Q: A valine sits among glutamates on a strand of this target, a helicase associated domain-containing protein from Streptomycetaceae. What should I know before comparing variants of an 88-residue minibinder against it?

Target: MAAKQAAEAEPAVSRVNRFAQGLAALAAFVEQHGHPRVPRPHKQPLETVEVGPGGEDVASVSHFALGTWLNNQKSRRAKLTVGQLTQLAEHGVDWA

Starting binder: SLERTARSYERAFRRIARENPENAEEYARVLEALKSVLRRRDASRAREVYRLVVRVLEENRHVLEPTDYAFLMFMARIRFARLIRESQ

Predicted structure:
């Protein structure tokens, strides 16, 4: 069955994109609330524009589980790169 | 903040221009257009500026740290979507 192969095609790209999404969601939260103290259940709305198949702009809205994501990054902070830790600290997140 | 976002793009564009000096004038013009859109001085051109910024980043992704590239690309999509929607 061909349908199952589509679900497995994005693991590495998805992980890089998920960190970038989380960081962007954090930036958006801080812009809106003025502080980085994200409640664990908080889901951040993200509006994006992409170019569609015909060249038109396509807008979409998704929700990013920012509170959960930050908690997971804290749990795995020893595995984050220096660059990733620096980016988080630039937005007010520092677990040292 | 808008200023923190602008500085992130400015750092990236300066690095790109240093590594590709024959196009440095074009990159400076794109960066100044981005700054104008971010300060809401040129919101009507947000779509054009977004496409230029994305193209510059994509053409020069090898110059940038992977995390910086991904962040700047995603922030461009989010930031310009917001500006485009607000201008309508």

A: Every structure and outcome here is a computed prediction, untested by experiment. The binder's fourth helix lies across a helical surface of the target and its neighbouring strands, which the third helix also reaches. Each design adds substitutions to the current lead, initially the starting binder.

Q: Binder R77, in the fourth helix, touches target T48 and forms a salt bridge with E50. I need a design at least as good as the current lead. Does R77V clear that bar?

A: No, it is predicted to fall short. No reliable pose emerges, but a short, neutral valine presumably lacks both the reach and the charge that this acidic strand favors.

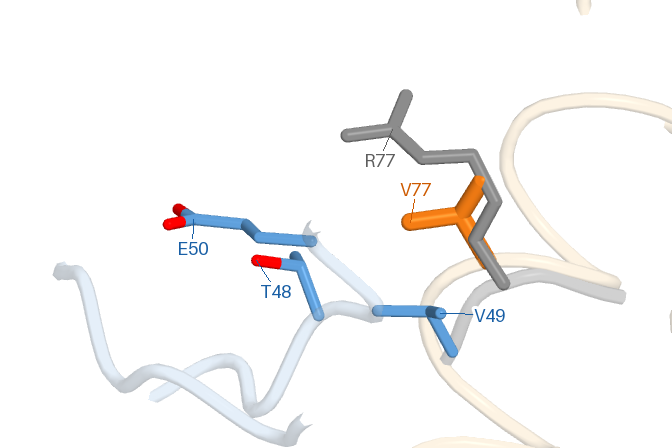
R77V is shown with the old side chain in gray, the new one in orange, and target T48, V49 and E50 in blue. Here and below, any dashes link polar atoms that lie close in one sampled model; only those that persist from model to model count as bonds in the text.

Q: One turn along, binder A81 rests against target T48 and V49. If I introduce A81S, does binding go down?

A: No, predicted binding holds steady. Serine keeps those contacts, probably because it is nearly as small, though binder R51 loses its salt bridge to target D57.

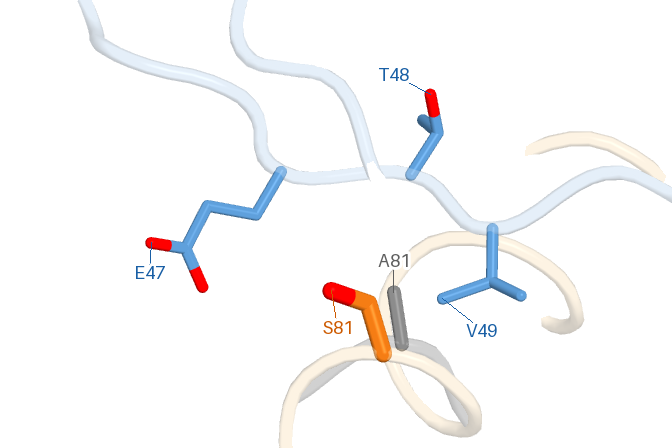
A81S is shown beside target E47, T48 and V49.

Q: That bridge from R51 links the binder's third helix to target D57. Where does R51K stand relative to the current lead?

A: Level with it in the predictions. Lysine makes no lasting target contact, while binder S1 now touches target E31. The bridge appears dispensable here.

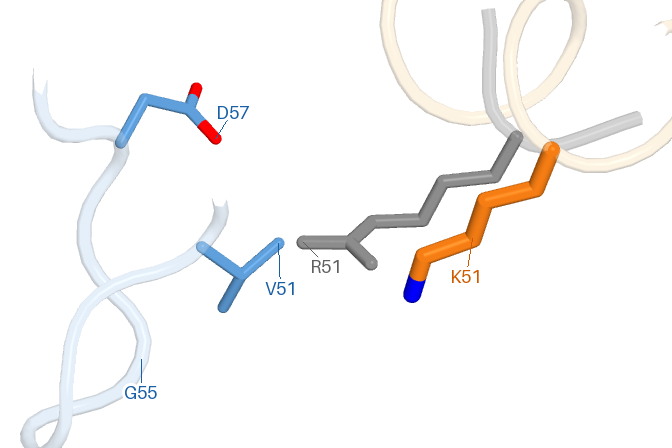
R51K is shown near target V51, G55 and D57.

Q: Binder M75 lies on target A24 and A27, and binder R77 meets target T48 and E50. Does M75Y with R77N improve binding?

A: No, the modelled effect is roughly neutral. Tyrosine touches target A27 and hydrogen-bonds to E31, while asparagine only grazes the strand. Binder R51 and R79 lose their salt bridges. The tie could conceal opposing effects.

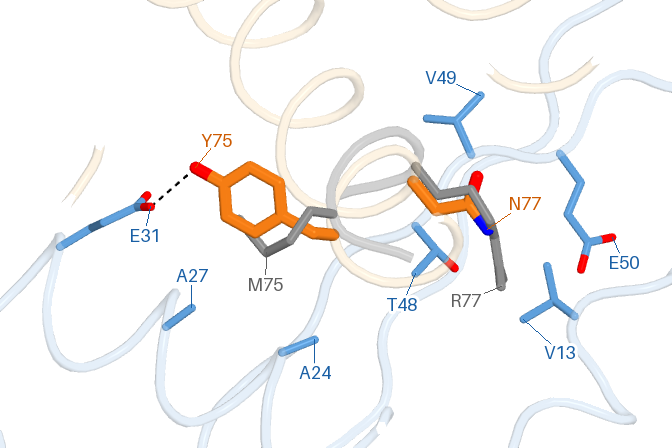
M75Y and R77N are shown with target A24, A27, E31, T48, V49 and E50.

Q: Binder A81 sits against target T48 and V49, and binder R85 pairs with target E47. Before I order A81P with R85A, does it bind better or worse?

A: Neither; it is predicted to be about the same. Both positions lose steady contact and the pose shifts: the binder's third helix gives up its bridges to target D57, while the first gains contacts with target E90 and H91, which may compensate.

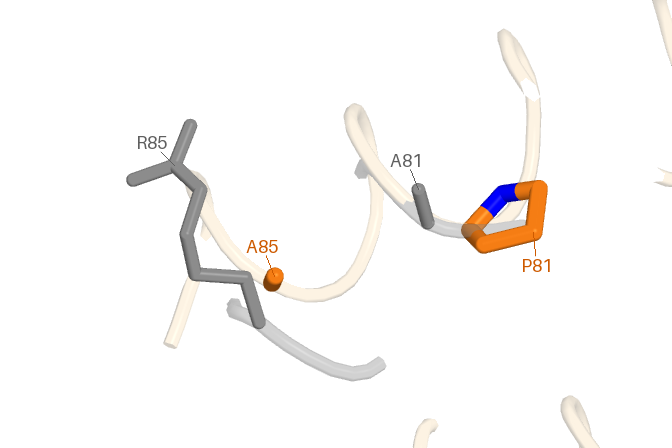
A81P and R85A are shown with the old binder laid onto the new pose.

Q: M75A trims the methionine covering target A24 and A27. Is that design at least as good as the current lead?

A: Yes, it matches it in the predictions. Alanine has no stable target contact, suggesting that methionine contributes little. Ties are not carried forward, so the starting binder still leads.

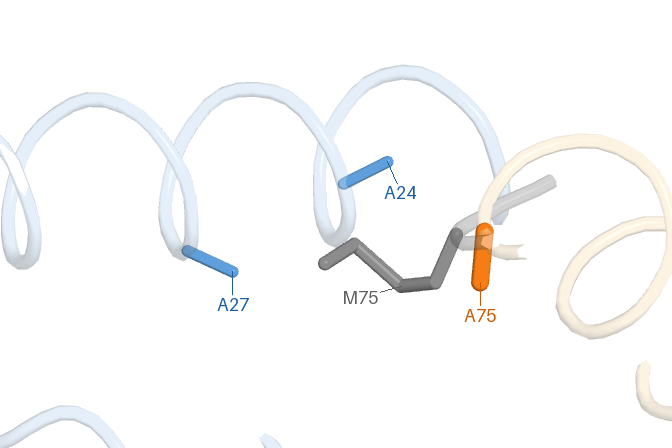
M75A is shown opposite target A24 and A27.

Q: Binder F71, in the fourth helix, nestles against target L23 and A24, while binder R51 bridges to target D57. If I introduce R51K and F71W, does binding go down?

A: Yes, predicted binding drops, and the pose is uncertain. Since R51K alone is neutral, suspicion falls on tryptophan, whose larger ring may not fit this hydrophobic patch.

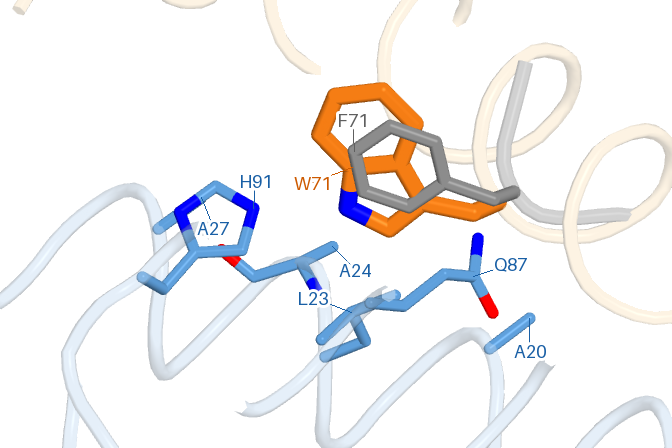
F71W is shown among target A20, L23, A24, A27, Q87 and H91.

Q: Returning to the methionine over target A24 and A27, where does M75Y alone stand?

A: Ahead in predicted binding, and it becomes the current lead. Tyrosine keeps contact with target A27 and adds a hydrogen bond to E31. A ring with a polar tip seems suited to this border between nonpolar and acidic surface. The result also implies that R77N cancels the benefit in the earlier pair.

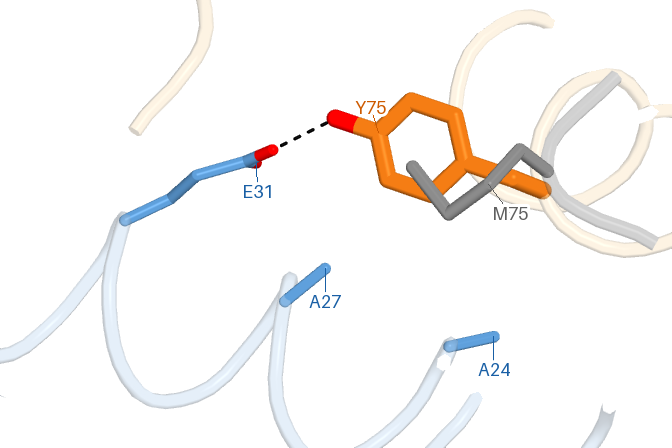
M75Y is shown with target A24, A27 and E31.

Q: Binder T67, early in the fourth helix, now skims the target around F19 and Q87, and binder A81 contacts target E47, T48 and V49. Does T67N with A81I improve binding?

A: No, it makes predicted binding far worse, with no trustworthy pose. Branched isoleucine may crowd the strand where alanine and serine fit, but asparagine could also be responsible.

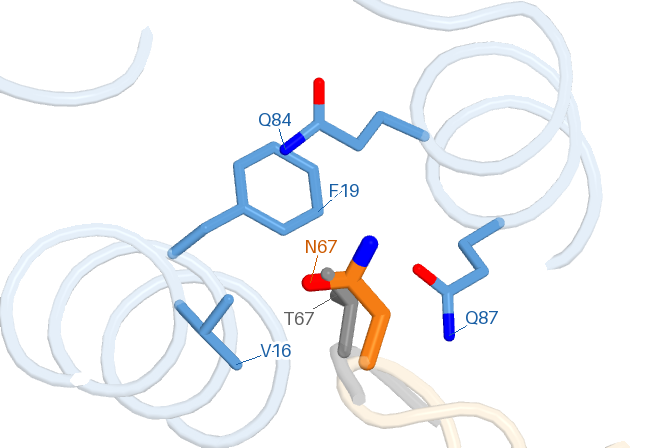
T67N is shown near target V16, F19, Q84 and Q87.

Q: R77M replaces the arginine touching target T48 and pairing with E50 by another long side chain. Does it bind better or worse?

A: Worse; computed binding drops. Methionine still touches target T48 but cannot form the salt bridge, so length alone seems insufficient.

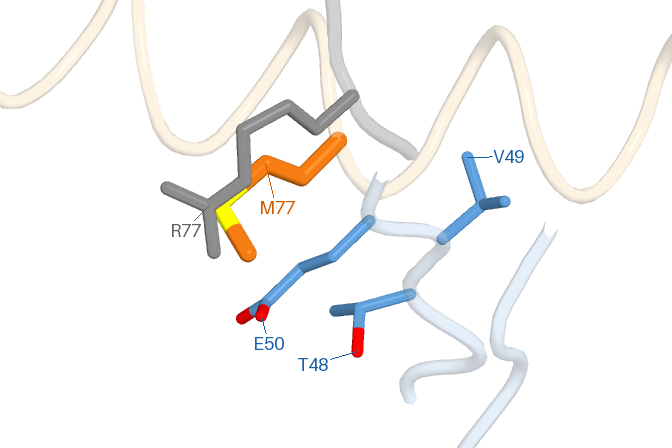
R77M is shown against target T48, V49 and E50.

Q: Binder F71 covers target L23, A24 and A27, and binder R85 bridges to target E47. Does F71V with R85K at least equal the current lead?

A: No, it is expected to fall short. Its placement is too uncertain to read contacts from. Valine may underfill the ring's space, although its effect cannot be separated from lysine's.

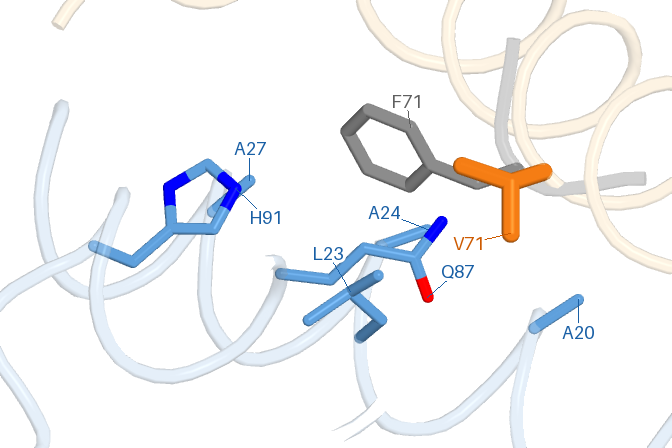
F71V is shown with target A20, L23, A24, A27, Q87 and H91.

Q: In the binder's first helix, R4 leans on target E90 and hydrogen-bonds to its backbone. If I introduce R4T, does binding go down?

A: No, predicted binding goes up, and R4T joins M75Y in the current lead. Threonine touches target E90 and H91, so a compact side chain may settle better there. Binder R77 loses its bridge to target E50, suggesting that this bridge is not all that arginine offers.

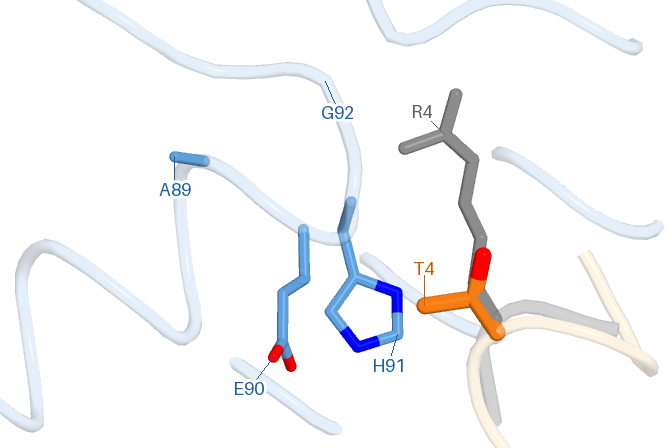
R4T is shown beside target A89, E90, H91 and G92.

Q: Binder R82, in the fourth helix, only brushes target E47. Where does R82N stand against the current lead?

A: Behind it in the predictions. Asparagine has no persistent target contact, and binder R85 loses its close fit against target E47, though binder R51 and R77 gain strand contacts. These changes do not clearly explain the drop; losing positive charge near an acidic surface might.

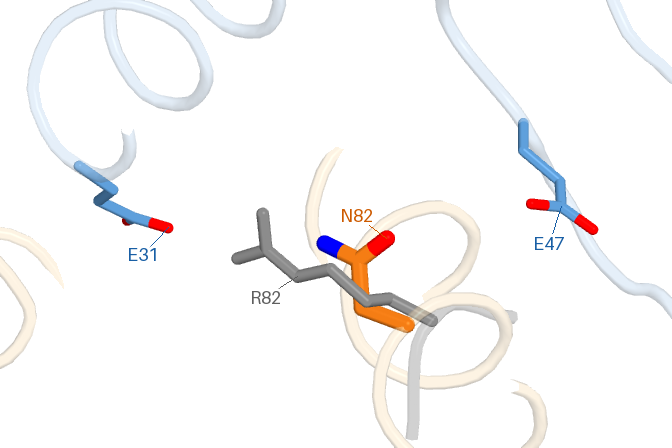
R82N is shown with target E31 and E47.

Q: Binder F71 meets target L23, A24 and A27, and binder A81 meets target E47, T48 and V49. Does F71L with A81G improve binding?

A: No, modelled binding is far worse. Leucine touches target A20 and L23 but misses A24 and A27, and glycine hardly reaches the strand. Binder Y75 also leaves target A27, and binder R47 loses its bridge to target D57. Both smaller residues may leave gaps, and glycine may loosen the helix, but neither is isolated here.

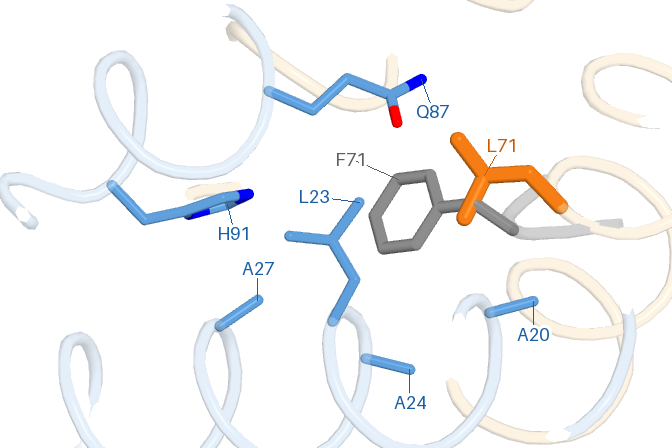
F71L is shown among target A20, L23, A24, A27, Q87 and H91.

Q: Binder Y50, in the third helix, rests on target V49, while binder A70, in the fourth, grazes target V16, N17 and A20. If I order Y50F with A70G, should I expect better or worse binding?

A: Better; predicted binding improves, and both enter the current lead. Phenylalanine spreads across target V49, E50 and V51, and binder R51 and R77 gain strand contacts. Glycine just brushes target A20. Losing the hydroxyl may let the ring lie closer to the valines, though either substitution could supply the gain.

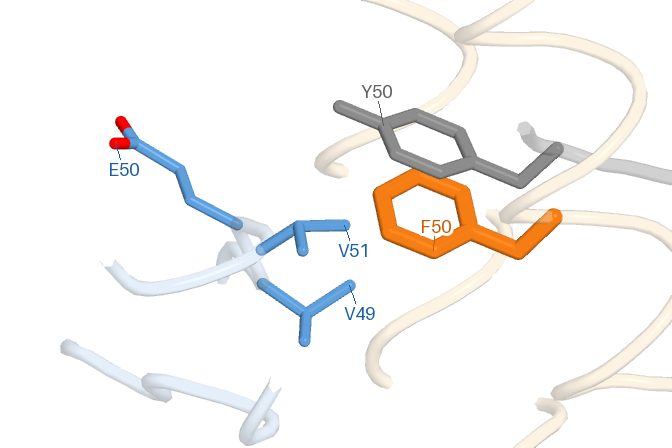
Y50F is shown along target V49, E50 and V51.

Q: Binder R77 now stretches along target T48, V49 and E50, with a backbone-to-backbone hydrogen bond to V49. Does R77Y clear the bar set by the current lead?

A: No, it is predicted to fall far short. Tyrosine makes only glancing contact with the strand. Binder F50 comes away from target V49 and V51, and binder R51 from target V51, although binder F80 and I84 reach target V49. The rigid ring probably disturbs a fit that flexible arginine allows.

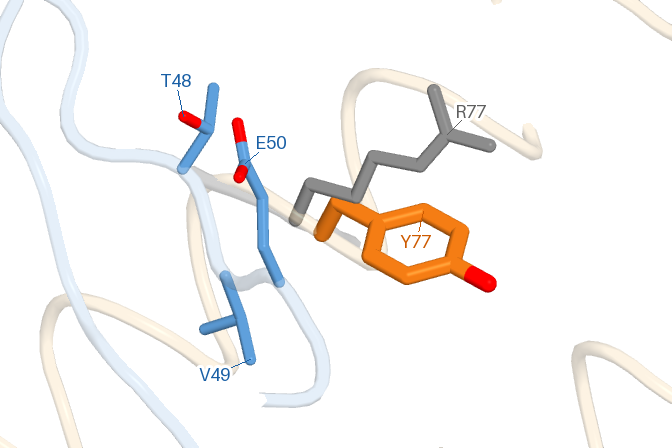
R77Y is shown beside target T48, V49 and E50.

Q: Binder A6, in the first helix, has no regular target contact, and binder R79, in the fourth, pairs with target E31. If I introduce A6L and R79K, does binding go down?

A: No, it goes up in the predictions, and both are carried forward. Lysine keeps the salt bridge, and leucine makes no steady contact. Binder R77 regains its bridge to target E50 and binder I84 meets target V49, while binder F71 loses a contact with target H91. Leucine might steady the binder's own fold, but the contacts do not settle which substitution helps.

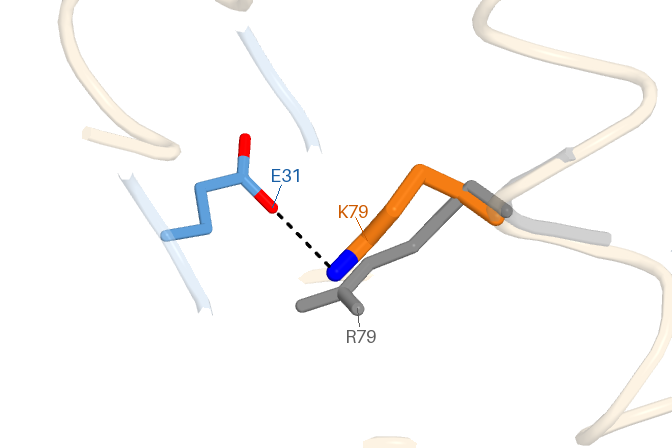
R79K is shown opposite target E31.

Q: Binder L2, in the first helix, lightly touches target E31, the salt-bridge partner of binder K79. Where does L2Y with K79Y stand?

A: Far behind the current lead in predicted binding. Binder Y2 only grazes target E31, and binder Y79 holds no lasting contact. Binder R82 takes over the bridge, but binder F50 loses target V49, binder I78 loses target L46, and binder R51 loses its bridge to target D57. Removing lysine's charge may unsettle the interface, though the other tyrosine could share the blame.

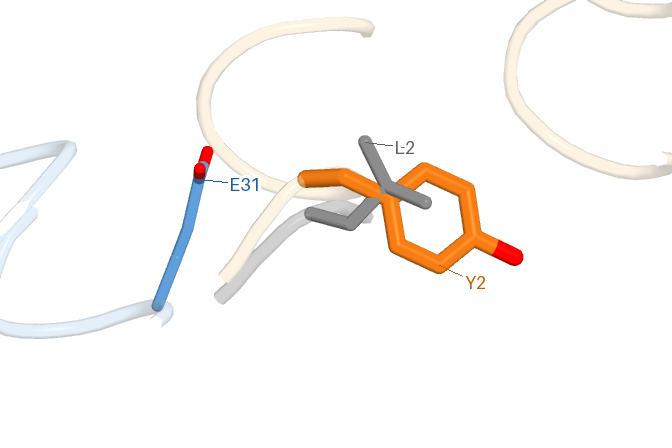
L2Y is shown near target E31.

Q: Which design ranks best overall?

A: The one carrying R4T, A6L, Y50F, A70G, M75Y and R79K. It is predicted to bind far better than the starting binder, with a confidently modelled interface.

Its sequence: SLETTLRSYERAFRRIARENPENAEEYARVLEALKSVLRRRDASRAREVFRLVVRVLEENRHVLEPTDYGFLMFYARIKFARLIRESQ

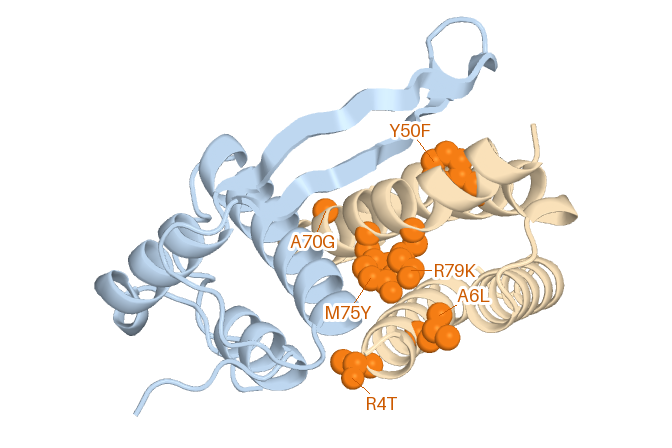
The final complex is shown with the target in pale blue, the binder in pale orange, and side chains that differ from the start as orange spheres.

Q: What does this target want from a binder?

A: The predictions favor aromatic side chains over its alanine-rich helix: binder F71 on target L23, A24 and A27, binder F74 on target A20 and Q21, and binder Y75 offering a hydroxyl to target E31. Nearby, compact binder T4 suits target E90.

Along the target's strand around V49, they favor arginine at binder position 77, a small residue at 81, and phenylalanine at 50, which is assessed only alongside A70G. Positive charges meet the acidic rim: binder R47 and R51 with target D57, binder K79 with target E31, binder R85 with target E47, and binder R11 with target E90. Not every bridge appears essential.

The predictions argue most directly against replacing binder R77, or exchanging binder R82 for asparagine. With less certainty, because the substitutions come in pairs, they also disfavor enlarging or shrinking binder F71, putting isoleucine or glycine at 81, and giving up the positive charge at 79.